User: Here are the two sequences.
Target, the phosphohistidine phosphatase SixA from Geovibrionaceae: MEKTGGKSLFNVRINQVNVMRQYFIRHAHAQERHEWEEDDMLRPLTAEGKRRMELAARRYFSMYPAPYHVVTSEAVRAMQTAEIVCGVTKGELVREPLLNPGADIACWLEAVKKLPGNTTTAFVGHEPDMTDFLSFYMAGSSMEIVLKKGSICHLENRHLVNLVQQKLLTD
Starting nanobody: QVQLVESGGGLVQVGGSLRLSCVVSGSDFSRYDVGWYRQAPGKRREMVADIRRRGKTEYAGSVKGRFTISRDNAKKTSYLQMNNVKPEDTGVYYCRLIGAKTYWGQGTQVTVSS

Predicted complex (target, then binder):
Amino acid sequence: MEKTGGKSLFNVRINQVNVMRQYFIRHAHAQERHEWEEDDMLRPLTAEGKRRMELAARRYFSMYPAPYHVVTSEAVRAMQTAEIVCGVTKGELVREPLLNPGADIACWLEAVKKLPGNTTTAFVGHEPDMTDFLSFYMAGSSMEIVLKKGSICHLENRHLVNLVQQKLLTD
Amino acid sequence: QVQLVESGGGLVQVGGSLRLSCVVSGSDFSRYDVGWYRQAPGKRREMVADIRRRGKTEYAGSVKGRFTISRDNAKKTSYLQMNNVKPEDTGVYYCRLIGAKTYWGQGTQVTVSS
């Protein structure tokens, strides 16, 4: 059955094993905020940020199942990160305004709940929004989590499998 | 409707101090990073200082060690403490909210005199 993807619960590709697999990816290295006077939503990745993200995605998803969908913030830096992941994994890109910078835990929960519990999804977002959500989602309380740009937090059924800083995949 | 109102500008002597305030209404201030920018006549607007929603700060090299940015989420206010001011600090100072949308204040003039 061909993947049809996106936000429809009836069209979402599911795993052969009954597992909810989720990857949380911080957007890759972007141009410096202080050097960017236009709308911050338009601030793009650097060329080096793009290269490192592609390498990291190729290495991680050679070892772990590719996401069927890559759900991303609408910020250009997040969209570009998601596009790189989609290019590597062949997943479908889905725009999700709920993940835009400043998203609170409720926004993240709502975005995550749009997908069934037996699929594989990557979410591309921003700090500190994403680690705030992850600490709540995994532990129900505050945890100190460091997730650097272009790094991947991998959960299965809400349990932490890996948190991999991009440097470990690229250096 | 989101509004940003800068205040505290004015005339200050070289080596003196001045504190700028940016009061924000009409938004959930805690969801935004805050930047302070300045523009001298005939020059591009440049970043001076930036404070993330969780308190991490960054400064332009020209003001590092002299200026301090802070925020008070309860008062929906950001402050820029300007110490040991120099003539090159003269300009219009703007605050900026950075997040899902970007908003600018109208600016407050700072003039450093000898």
Where is the site?

Advisor: It spans target residues E32–H34, E37–M41, N100–D104 and E127–D129, a largely acidic surface of helices and loops. Numbering is sequential along each chain, with no antibody scheme. Every structure and outcome here comes from computer prediction, with nothing measured in a lab.

User: What is the expected binding outcome of T102D?

Advisor: In CDR3, T102 hydrogen-bonds to target D39 and the backbone of D40. Predicted binding improves greatly, making this design the incumbent, the best so far. D102 sits near the like-charged D39, which hardly explains the gain. New framework contacts may contribute: binder R44 forms a salt bridge with target E37, and binder M47 packs against target R33.

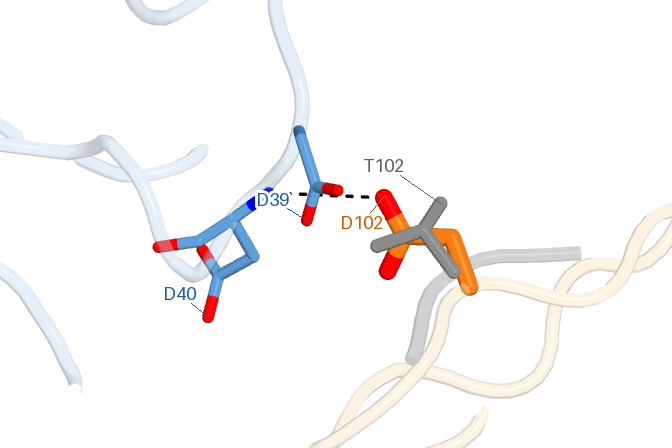
T102D by target D39 and D40, with the old side chain gray, the new one orange and target residues blue. Dashes in these pictures mark polar contacts in a single prediction; the text counts only contacts that most of the models share.

User: D50N, R54T and A100G: good idea or bad for binding?

Advisor: In CDR2, D50 forms a salt bridge with target R33, while R54 pairs with target D132 and rests on P128. In CDR3, A100 makes a backbone hydrogen bond to target P101. Bad idea: predicted binding drops sharply. No reliable pose emerges, and the three effects can't be separated.

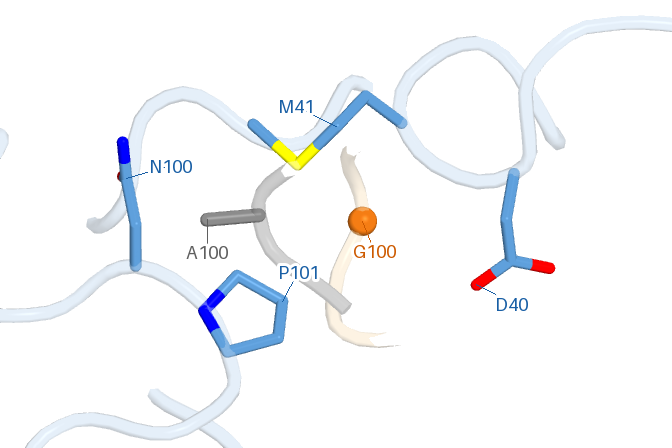
A100G, overlaid on the earlier pose, with target D40, M41, N100 and P101.

User: Tell me whether R52Y with I98W affects binding.

Advisor: R52 in CDR2 lies near the like-charged target R33, and I98 in CDR3 packs against target R33 and D40. It seems to: modelled binding is far weaker. The placement is uncertain. Tryptophan may be too bulky there, though the tyrosine could also be responsible.

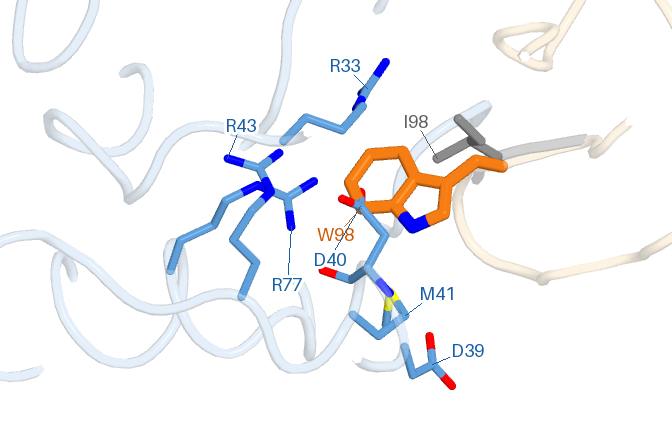
I98W, overlaid on the earlier pose, with target R33, D39–M41, R43 and R77.

User: State how R53M with I98V alters the interaction.

Advisor: R53 in CDR2 rests on target P128 and forms salt bridges with D129 and D132, while I98 leans on target R33 and D40. The predicted interaction is greatly diminished, with no dependable pose. Losing a positive charge beside these acids and shrinking the isoleucine could both matter.

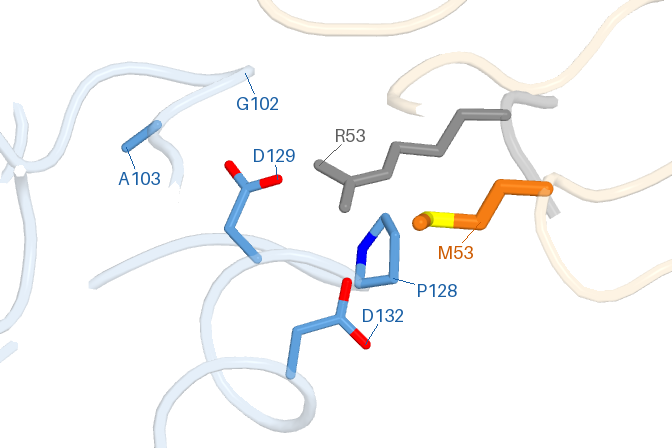
R53M with target G102, A103, P128, D129 and D132.

User: So if I introduce S30D and R52E, does binding go down?

Advisor: S30 in CDR1 has no steady partner, and R52 is close to target R33. No, predicted binding goes up, and this becomes the incumbent. Neither new residue holds a steady contact, and binder R31 stops packing on target D104. Relief of repulsion from R33 is plausible, but neither substitution is tested alone.

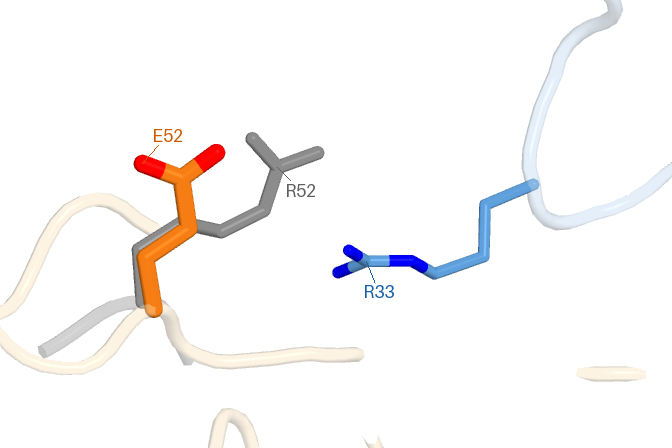
R52E with target R33.

User: Is it true, as my colleague thinks, that R53K binds more poorly than the incumbent?

Advisor: Here R53 hydrogen-bonds to the backbone of target E127, packs against P128 and pairs with D129. Yes, it is predicted to bind far more poorly, with no settled pose. Lysine keeps the charge, so arginine's reach and flat, multi-donor guanidinium group probably matter.

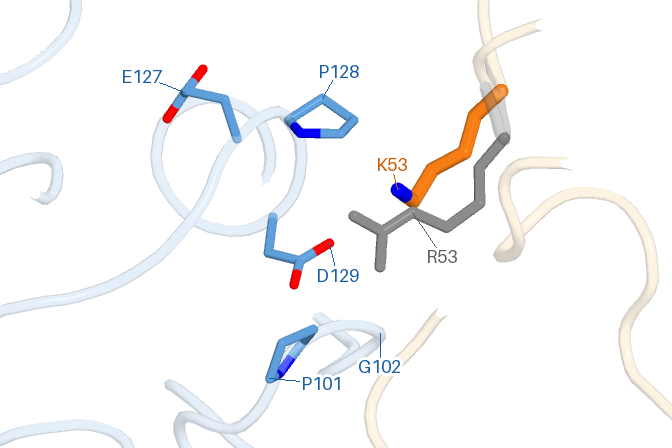
R53K with target P101, G102 and E127–D129.

User: What is the expected outcome of I98V alone?

Advisor: I98 lies against target R33 and D40. Probably diminished binding. Valine keeps both contacts, but binder M47 loses target R33. Binder R31 regains packing on target D104, and binder E58 hydrogen-bonds to target H34. With one carbon fewer, valine may fill the space less well.

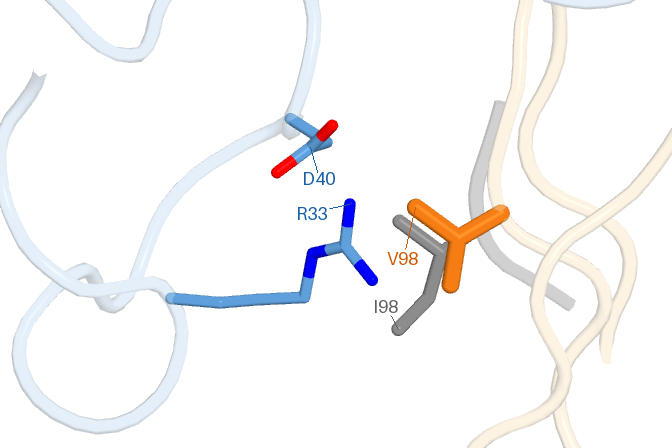
I98V with target R33 and D40.

User: R53W and R54D: good idea or bad?

Advisor: R53 engages target E127, P128 and D129, and R54 engages target P128 and D132. Bad idea: computed binding falls steeply, and the pose is unresolved. Losing both positive charges and adding an acid probably suits this acidic patch poorly.

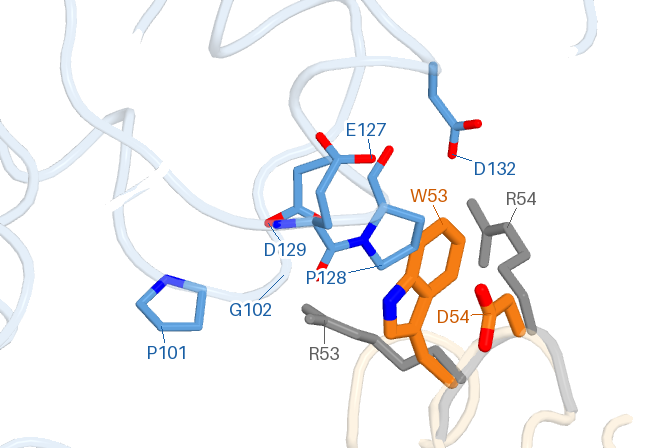
R53W and R54D, overlaid on the earlier pose, with target P101, G102, E127–D129 and D132.

User: Tell me whether E52Y, R54K and D102N together affect binding.

Advisor: E52 has no steady contact, R54 pairs with target D132, and D102 neighbors target D39. They seem to: predicted binding weakens greatly, with no trustworthy pose. The design removes two acids that arrived with earlier gains, but no single substitution can be blamed.

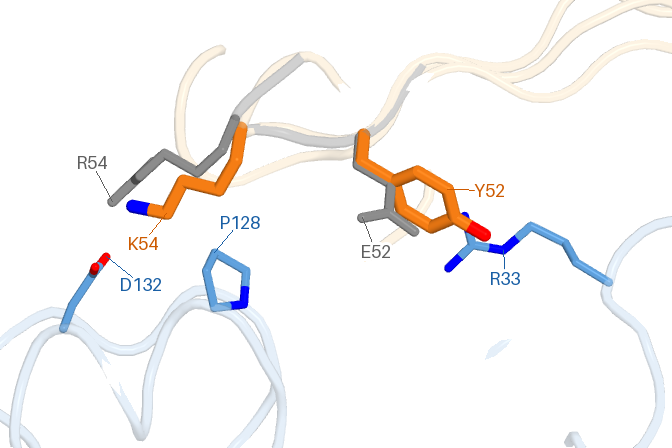
R54K and E52Y, overlaid on the earlier pose, with target R33, P128 and D132.

User: State how D50A with R96H alters the interaction.

Advisor: D50 pairs with target R33, while R96 in CDR3 grazes target E38, D39 and D40. The modelled interaction is much diminished, and its geometry is uncertain. Alanine cannot make the salt bridge, a likely cost, though histidine may contribute.

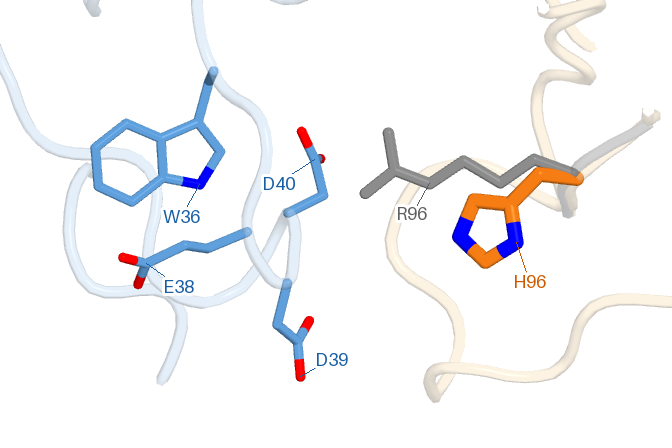
R96H, overlaid on the earlier pose, with target W36 and E38–D40.

User: If I introduce R53V, does binding go down?

Advisor: R53 spans target E127, P128 and D129. Yes, predicted binding drops sharply, leaving no clear pose. Short, nonpolar valine can supply neither the hydrogen bond nor the salt bridge, which again suggests a need for arginine.

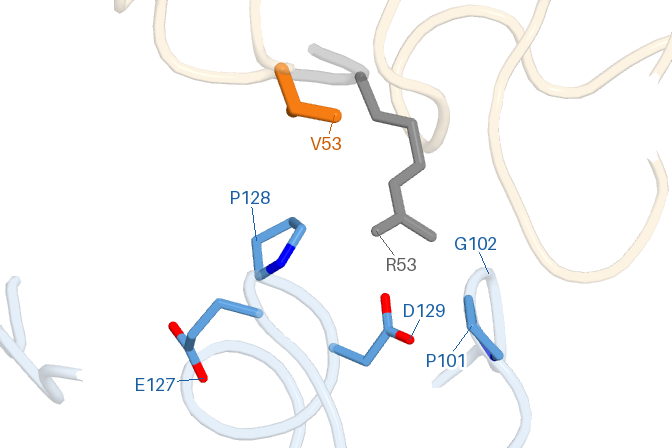
R53V with target P101, G102 and E127–D129.

User: Is my colleague correct that D33E with R54Q binds more poorly?

Advisor: Binder D33 in CDR1 packs against target R33 and forms a salt bridge with it, while R54 pairs with target D132. Yes, expected binding is far poorer, with no reliable placement. Glutamate's extra length may misalign the pairing with R33, but its effect isn't isolated.

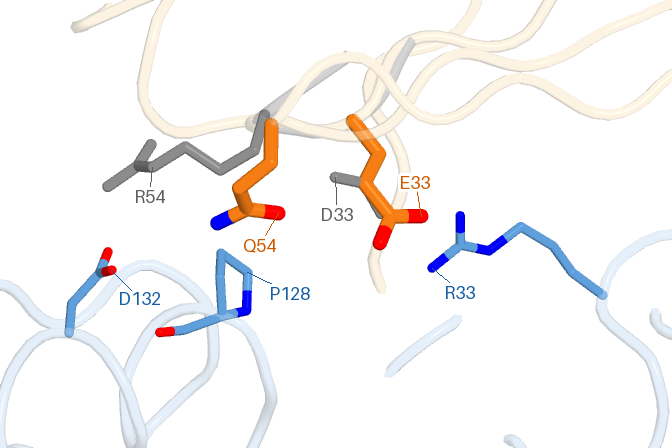
R54Q and D33E, overlaid on the earlier pose, with target R33, P128 and D132.

User: What is the expected outcome of D50N alone?

Advisor: D50 is the other acid paired with target R33. Probably greatly diminished binding, and the model settles on no pose. Asparagine is nearly the same size but neutral, so the charge appears to be what counts.

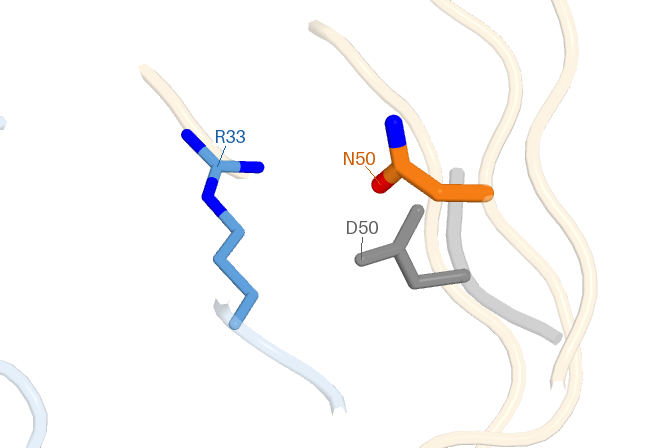
D50N with target R33.

User: R54K and D102N: good idea or bad?

Advisor: R54 contacts target P128 and D132, and D102 is near target D39. Bad idea: predicted binding falls heavily even with E52 retained. With no dependable pose, it is unclear which substitution is responsible.

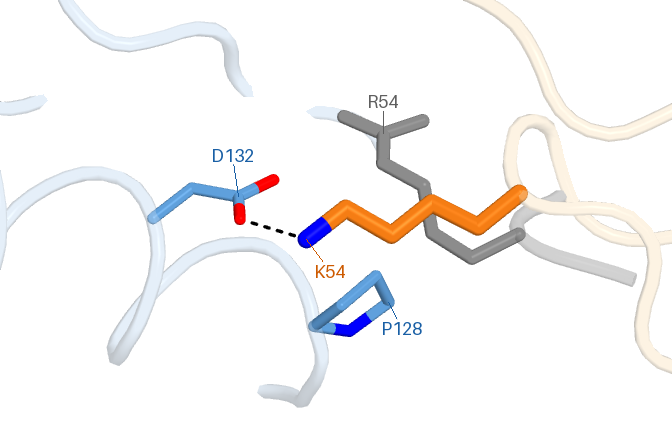
R54K with target P128 and D132.

User: Tell me whether A100I affects binding.

Advisor: Binder A100 now only brushes target M41, N100 and P101. It seems to: computed binding weakens greatly. Isoleucine packs against target N100 and P101, and binder R31 regains packing on target D104. These contacts don't explain the loss, though a branched side chain might strain the loop.

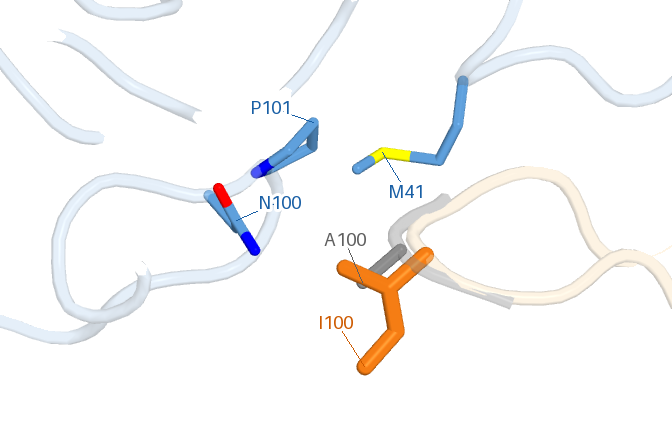
A100I with target M41, N100 and P101.

User: State how R54G, R96K and K101H together alter the interaction.

Advisor: R54 contacts target P128 and D132, R96 skims target E38–D40, and K101 in CDR3 has no steady partner. The predicted interaction is enhanced, making this the incumbent. G54 just grazes target P128, K96 just grazes target E38, and H101 has no steady contact. Binder R31 trades its salt bridge with target D104 for packing there and hydrogen bonds to the backbone of target G102 and A103. That shift may help, but no substitution can take sole credit. The bridge to D132 appears dispensable here.

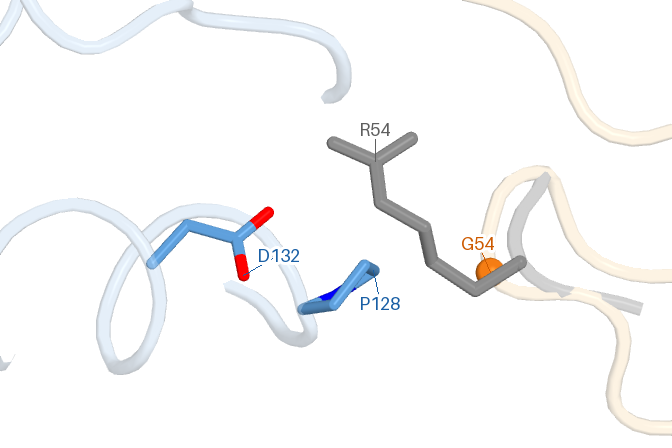
R54G with target P128 and D132.

User: Which design is best overall?

Advisor: This last one, carrying S30D, R52E, R54G, R96K, K101H and T102D. It is predicted to bind far better than the start, with a confidently modelled interface.
Final sequence: QVQLVESGGGLVQVGGSLRLSCVVSGSDFDRYDVGWYRQAPGKRREMVADIERGGKTEYAGSVKGRFTISRDNAKKTSYLQMNNVKPEDTGVYYCKLIGAHDYWGQGTQVTVSS

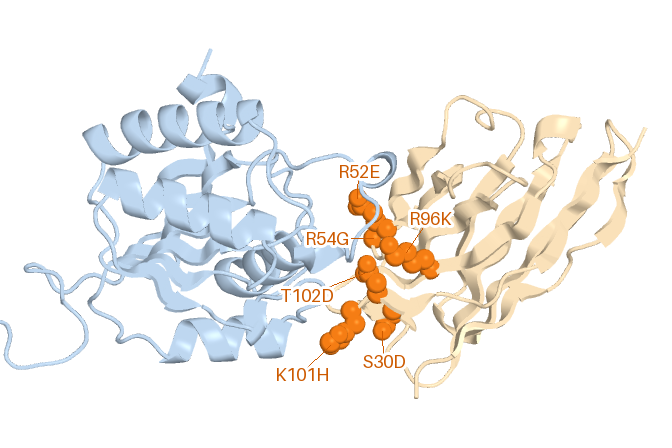
The final complex, target pale blue and binder pale orange, with side chains that differ from the start as orange spheres.

User: What does this target want from a binder?

Advisor: The predictions favor acids around target R33: aspartate at binder position 50 and, less certainly, at 33. They favor arginine at 53 against target E127–D129, isoleucine at 98 against target R33 and D40, and small alanine at 100. Aspartate at 102 gives the largest gain, and in the final model it hydrogen-bonds to the backbone of target D40.

Binder R31 on the target's G102–D104 loop, R44 on target E37 and M47 on target R33 and H34 add contacts, though none is varied. Glutamate at 52 and glycine at 54 are supported only in combination with other substitutions.

The predictions argue against neutralizing D50, replacing R53 even with lysine, shrinking I98 or putting isoleucine at 100.